The target is the FAD assembly factor SdhE from Abyssibacter.

Target sequence: MSEARMPRGRLKWLCRRGMKEHDVLFERFLALEYDQLPEAGQDAFIRLAEMDDPEVNAIFLGRMPAPDEQIRAIVDRMVQLRG

Starting nanobody, numbered sequentially along its chain: QVQLQESGGGLVEAGGSLRLSCLGSGLTISNYNMGWFRQAPGKEREFVASISARDDSTNYADSVKGRFTISRDNAKNTVYLQMSSLKPEDTAVYYCAGIGSTHKPVWGQGTQVTVSS

Computed backbone of the complex, before any changes:
Amino acid sequence: MSEARMPRGRLKWLCRRGMKEHDVLFERFLALEYDQLPEAGQDAFIRLAEMDDPEVNAIFLGRMPAPDEQIRAIVDRMVQLRG
Amino acid sequence: QVQLQESGGGLVEAGGSLRLSCLGSGLTISNYNMGWFRQAPGKEREFVASISARDDSTNYADSVKGRFTISRDNAKNTVYLQMSSLKPEDTAVYYCAGIGSTHKPVWGQGTQVTVSS
């Protein structure tokens, strides 16, 4: 199958954030659940990973709503996996 | 204006070594997650190596582990890719890239590496 979705190495690079807490959230989800998502879910994770650090931080702190329901579901799951 | 400029590419025989450099202008590379990517003709641009701004942790593609080393010299505002044990399969245009808090990548123009057998 073609690699129409973002290649894994570039995605890992994109998931490195300016805060350690966010690194853990992104890396854990990428390692444990990303491959199991349907295409729409994988696209939503990529859209979240492409957002600026201040926006991502505001979403995780609950100070800004996620842009759509699929990103909100991803964020909720990332927080749940933090354990 | 922000620029990344690669240098150090060239023709090298299989088994040889080459060091690529990526000079930053208009950005402080220590604030960026820096990476090297490569693209062979007719193929997708693929990840090669990265070094994190926050803690200098590194990651490598499986195809280059043990042969390539990414490093950074913040005083020279330069990222390096030391390549050893080069194979014809490493032939590609190598791109330097950086991503900061705005999370939009900055890309260099690329430098050609050709490995002959």
């Amino acid at each position: 199958m073609s690699e129409a979705r973002m290649p894994r190495g570039r995605l890992k690079w994109l998931c490195r954030r300016g805060m350690k807490e966010h690194d853990v959230l992104f890396e854990r989800f990428l390692a444990l659940e990303y491959d199991q998502l349907p295409e729409a879910g994988q696209d939503a994770f990529i859209r979240l990973a492409e957002m600026d650090d201040p926006e991502v931080n505001a979403i995780f702190l609950g100070r800004m709503p996620a842009p759509d329901e699929q990103i909100r579901a991803i964020v909720d799951r990332m927080v749940q996996l933090r354990g | 204006q922000v620029q990344l400029q690669e240098s150090g590419g060239g023709l090298v025989e299989a088994g040889g070594s080459l060091r690529l450099s990526c000079l930053g202008s208009g950005l402080t590379i220590s604030n960026y997650n820096m990476g090297w990517f490569r693209q062979a003709p007719g193929k997708e641009r693929e990840f090669v190596a990265s070094i994190s701004a926050r803690d200098d942790s590194t990651n490598y593609a499986d195809s280059v582990k043990g042969r390539f080393t990414i490093s950074r010299d913040n005083a020279k505002n330069t990222v390096y890719l030391q390549m050893s044990s080069l194979k014809p399969e490493d032939t590609a245009v190598y791109y330097c890239a950086g991503i900061g808090s705005t999370h939009k990548p900055v890309w260099g123009q690329g430098t050609q590496v050709t490995v002959s057998s």

All structures and binding effects here are model predictions, and experiments might show otherwise.

Q: The binder's Ser50 in CDR2 grazes the target's Trp13, and its Pro105 in CDR3 rests against the same residue. What do Ser50Pro and Pro105Leu do together?

A: They are predicted to diminish binding greatly, so the starting design stays. The mutant cannot be placed reliably on the target. Adding one proline and removing another could each alter the backbone, and their effects cannot be separated here.

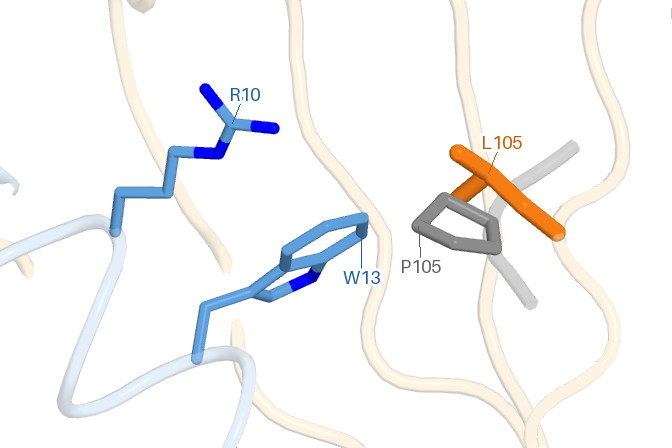
Pro105Leu beside target Arg10 and Trp13, with the old side chain gray, the new one orange and target residues blue. Dashes in these pictures mark polar contacts in a single prediction; the text counts only contacts that most of the models share.

Q: Thr28 in the binder's CDR1 has no lasting contact with the target. How does Thr28Pro fare?

A: Predicted binding is essentially unchanged, and the mutation is not kept. Pro28 also makes no stable contact, which probably explains the tolerance. Elsewhere, binder His103 gains a hydrogen bond to the backbone of target Ala49, without evident benefit.

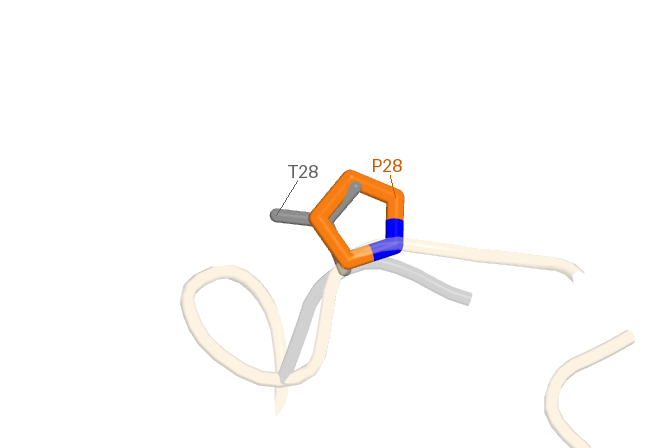
Thr28Pro, with no target residue near enough to draw.

Q: What if the binder's Pro105, lying against target Trp13, is changed alone by Pro105Tyr?

A: The mutant scores far below the starting design, and no dependable complex emerges. An aromatic ring can stack with tryptophan in principle, but this position may need proline's compact shape or its restraint on the backbone.

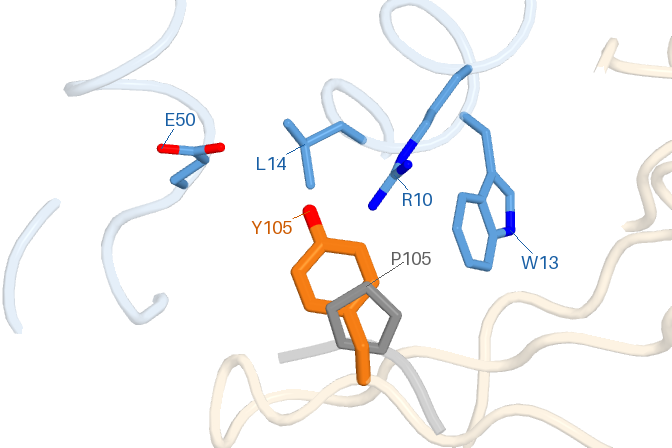
Pro105Tyr overlaid on the earlier design's pose, with target Arg10, Trp13, Leu14 and Glu50.

Q: The binder's Arg54 in CDR2 forms a salt bridge with target Asp23, leans on Met19 and Lys20, and sits near the like-charged Arg16. Its Gly98 in CDR3 just brushes target Trp13. What follows from Arg54Gly with Gly98Tyr?

A: The predicted effect is negative, and both are dropped. The binding geometry is uncertain. Losing the salt bridge could be responsible, as could crowding near Trp13.

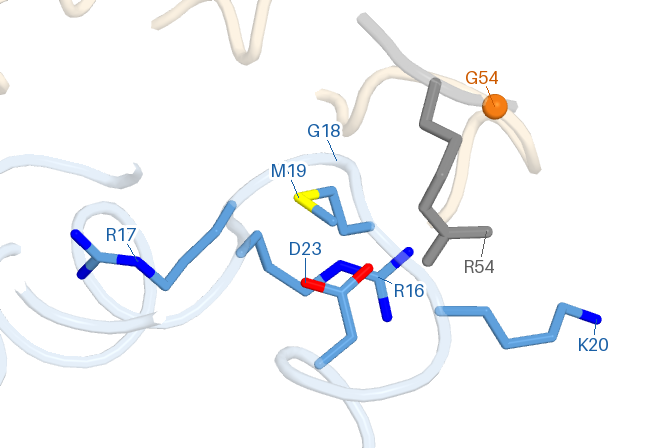
Arg54Gly with target Arg16, Arg17, Gly18, Met19, Lys20 and Asp23.

Q: How does Gly98Tyr do alone, replacing the binder glycine at the edge of target Trp13?

A: It is predicted to bind far worse than the starting design, again without a trustworthy pose. Tyrosine here is enough to do harm, perhaps because there is little room or the backbone needs glycine's freedom. The previous loss therefore cannot be pinned on Arg54Gly.

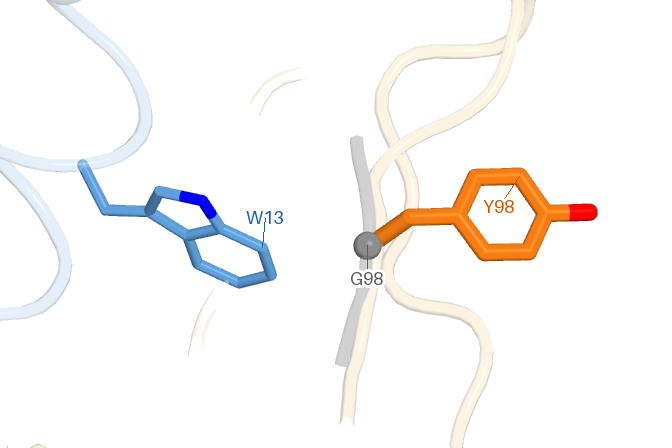
Gly98Tyr beside target Trp13.

Q: Asp55 in the binder's CDR2 makes a salt bridge with target Arg16, while binder Pro105 contacts target Trp13. What is the effect of Asp55Leu plus Pro105Ile?

A: The predicted effect is strongly negative, so neither is adopted. The new contacts cannot be read with confidence. The pair removes both a charge partner for Arg16 and the proline ring beside Trp13, and either loss might matter.

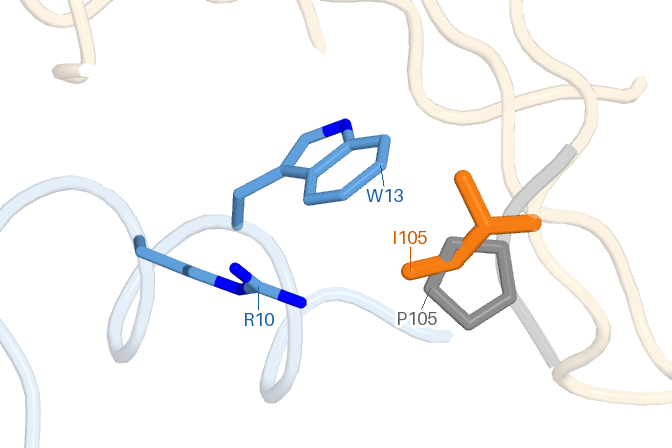
Pro105Ile beside target Arg10 and Trp13.

Q: The binder's Ser52 in CDR2 hydrogen-bonds to target Arg16, and its Ser101 in CDR3 pairs backbone to backbone with target Asp53. What happens with Ser52His and Ser101Thr?

A: This mutant scores below the starting design, which remains the best design so far. Its placement is unresolved. Histidine may be too bulky beside Arg16, or branched threonine may disturb the backbone pairing.

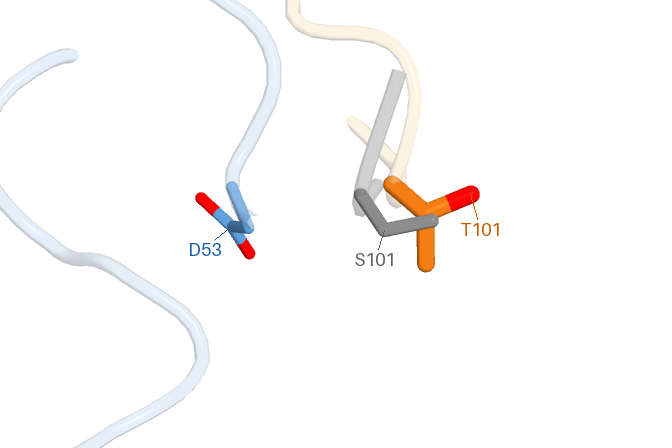
Ser101Thr beside target Asp53.

Q: The binder's Met34 in CDR1 hardly reaches target Trp13, whereas its Ile99 in CDR3 presses against it. What do Met34Ile and Ile99Val do?

A: Together they are predicted to boost binding, giving a new best design so far. Ile34 still only grazes Trp13, and Val99 still lies against it. The contacts do not explain the gain, and neither mutation can be credited alone.

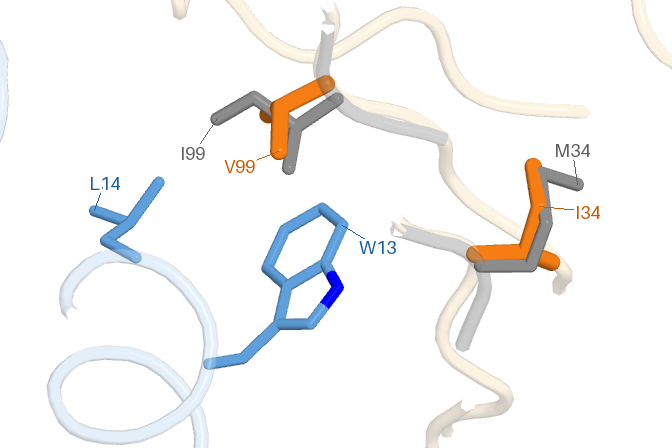
Ile99Val and Met34Ile with target Trp13 and Leu14.

Q: His103 in the binder's CDR3 hydrogen-bonds to the target's Leu14 backbone and to Arg17, which it also rests on. How does His103Lys fare?

A: It is predicted to bind better and is carried forward. Lys103 hydrogen-bonds to the backbone of target Arg16, lies along Arg17, Glu50 and Met51, and makes a backbone hydrogen bond to Asp52 and a salt bridge with Asp53. Binder Ser101 and Thr102 also settle against target Asp53 and Asp52, respectively. A long, flexible, positive side chain seems to suit these backbone oxygens and acidic residues, despite the nearby charge of Arg17.

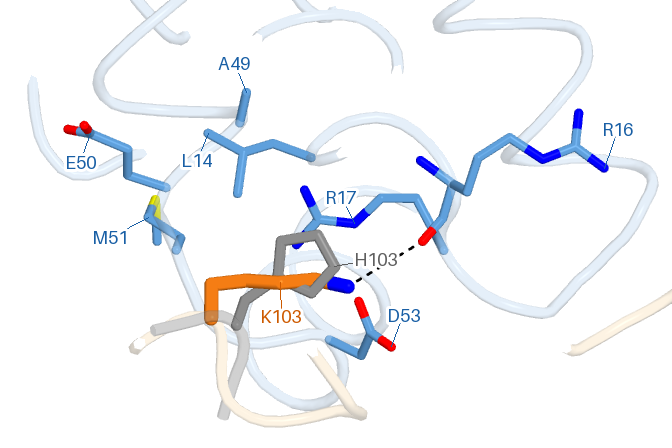
His103Lys among target Leu14, Arg16, Arg17, Glu50, Met51 and Asp53.

Q: Binder Pro105 still sits against target Trp13. What does Pro105Ser do?

A: It scores far below the best design so far and yields no reliable complex. Since small serine and large tyrosine both fare badly, bulk alone is an unlikely explanation. Proline's ring probably supplies both a fitting surface and a fixed backbone.

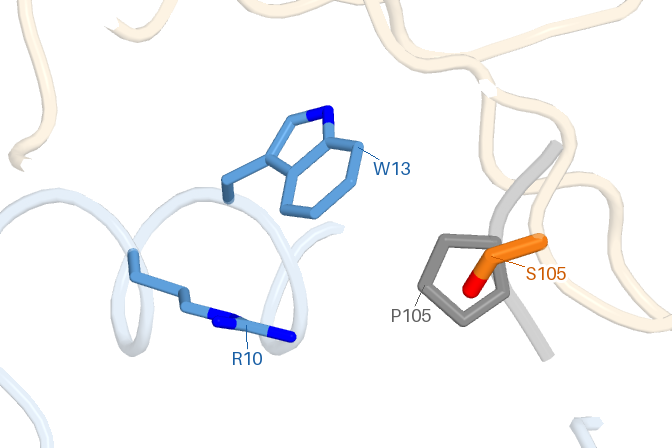
Pro105Ser overlaid on the earlier design's pose, with target Arg10 and Trp13.

Q: Binder Lys103 reaches the target's Arg16 backbone, Arg17 and the stretch from Glu50 to Asp53. What is the effect of Lys103Tyr?

A: It is predicted to diminish binding sharply, so lysine stays. No convincing pose is found. Tyrosine's rigid, neutral ring probably cannot reproduce the contacts of a slender chain with a charged tip.

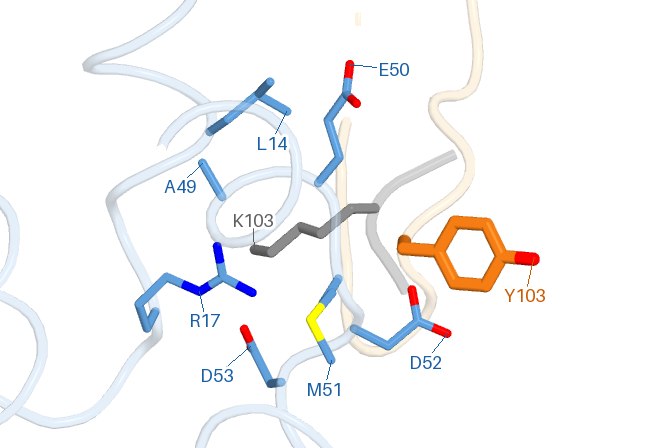
Lys103Tyr overlaid on the earlier design's pose, with target Leu14, Arg17 and Ala49 through Asp53.

Q: Suppose Lys103Tyr, at that same site, comes with Ser50Leu, where the binder's serine skims target Trp13. What then?

A: The mutant is predicted to bind far worse than the best design so far, and its orientation is unclear. Lys103Tyr could account for this alone. Leu50 does not rescue it, but its own effect remains unknown.

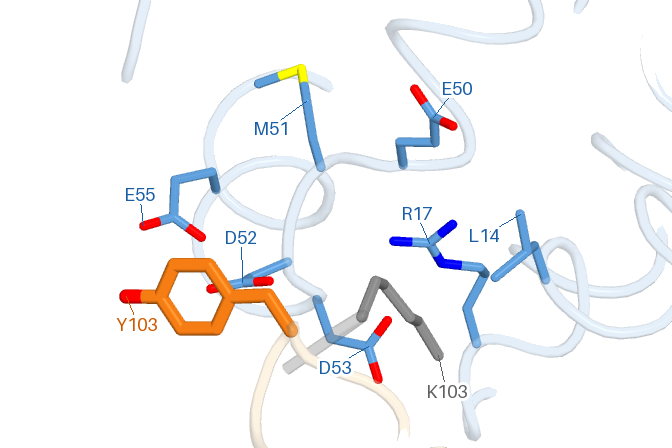
Lys103Tyr overlaid on the earlier design's pose, with target Leu14, Arg17, Glu50 through Asp53, and Glu55.

Q: Binder Val99 lies against target Trp13. How does Val99Thr compare?

A: The predicted effect is positive, and the mutation is kept. Thr99, similar in shape but bearing a hydroxyl, retains the Trp13 contact. Binder Arg54 shifts its packing from target Gly18 to Asp23, and binder Lys103 gains contact with target Leu14 but loses its Asp53 salt bridge. Binder Ser52 loses its hydrogen bond to target Arg16, and binder Asp55 nears the like-charged target Asp23. These mixed changes offer no clear reason for the gain.

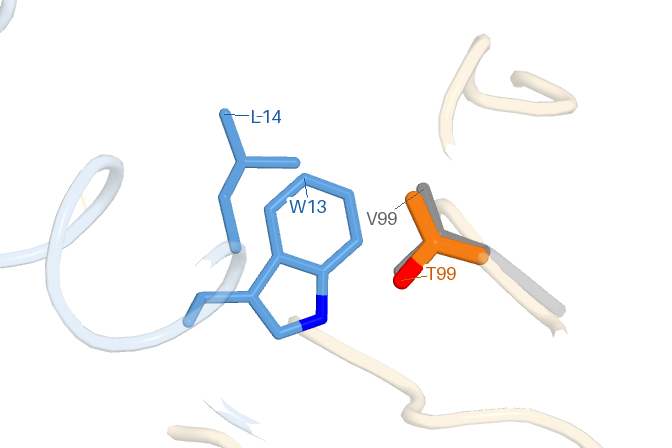
Val99Thr beside target Trp13 and Leu14.

Q: Asn33 in the binder's CDR1 hydrogen-bonds through its backbone to target Trp13, and also bonds to the backbone of target Arg16. What does Asn33Asp do?

A: It scores far below the best design so far, with no dependable placement. Aspartate might seem attractive near an arginine, but a backbone oxygen needs a hydrogen-bond donor. Replacing the amide with a carboxylate probably takes that donor away.

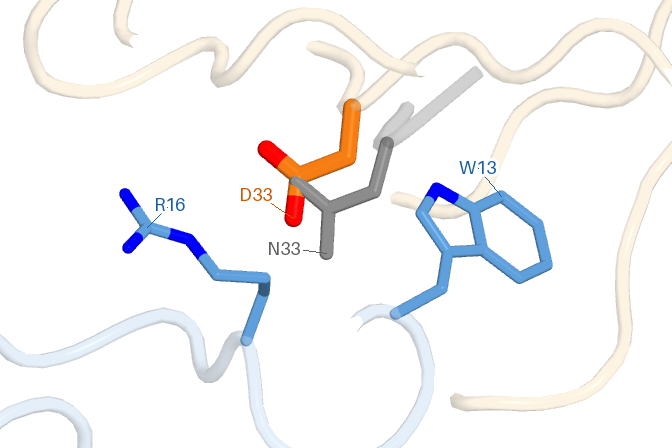
Asn33Asp beside target Trp13 and Arg16.

Q: In the binder's CDR3, Thr99 contacts target Trp13 and Gly100 lightly touches target Asp53. What follows from Thr99Met with Gly100His?

A: The predicted effect is large and negative, and both are discarded. The modelled complex is too uncertain to interpret. Larger side chains at adjacent positions may crowd the loop, though either could be responsible.

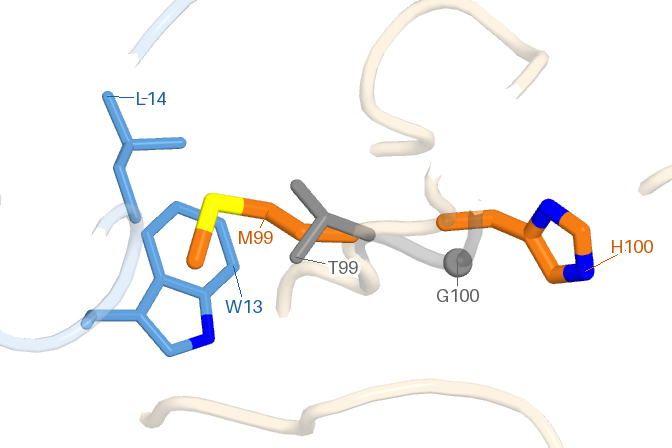
Thr99Met and Gly100His overlaid on the earlier design's pose, with target Trp13 and Leu14.

Q: Ser57 in the binder's CDR2 hydrogen-bonds to target Arg16, and binder Gly100 grazes target Asp53. What do Ser57Gly and Gly100Ala do?

A: They are predicted to boost binding, and both are kept. Gly57 only brushes Arg16, while binder Ser52 regains its hydrogen bond to that arginine. Ala100 remains marginal to Asp53. Glycine may let CDR2 settle, or alanine may steady CDR3, but neither is tested alone.

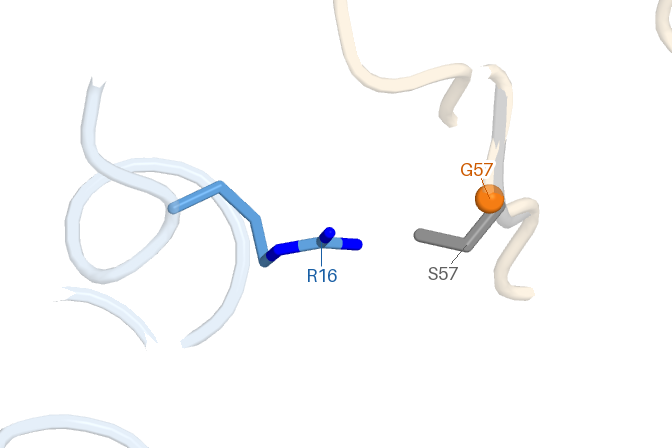
Ser57Gly beside target Arg16.

The best design overall carries Met34Ile, Ser57Gly, Ile99Thr, Gly100Ala and His103Lys, and is predicted to bind far better than the start.

Final sequence: QVQLQESGGGLVEAGGSLRLSCLGSGLTISNYNIGWFRQAPGKEREFVASISARDDGTNYADSVKGRFTISRDNAKNTVYLQMSSLKPEDTAVYYCAGTASTKKPVWGQGTQVTVSS

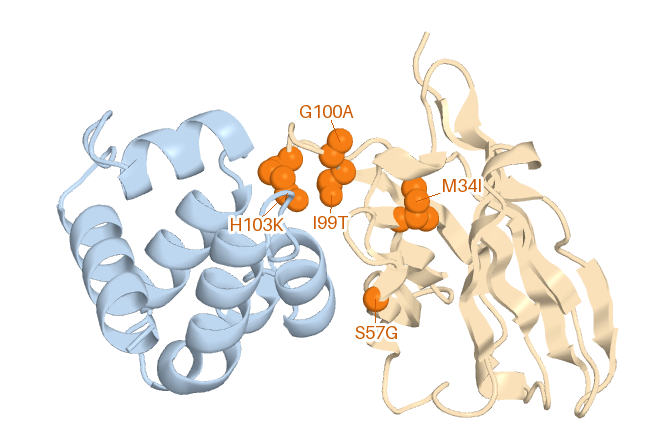
The final complex, with the target pale blue, the binder pale orange and side chains that differ from the start as orange spheres.

The predictions favor a close fit around the target's helical Trp13, supplied by binder Phe37, Ala97, Thr99 and Pro105. They prefer proline at 105, glycine over tyrosine at 98, and a small branched side chain at 99.

Around target Arg16, they favor a neutral amide at binder position 33. The best design also retains Ser52 and Asp55 as polar partners for that arginine, and Arg54 for target Asp23, though none of these is tested alone. At binder position 103, flexible, positive lysine is preferred between target Arg17 and the Glu50 to Asp53 stretch, beside the backbone pairing made by binder Ser101.

The predictions argue against replacing the binder's Pro105, placing tyrosine at 98 or 103, enlarging 99 and 100 together, or putting aspartate at 33.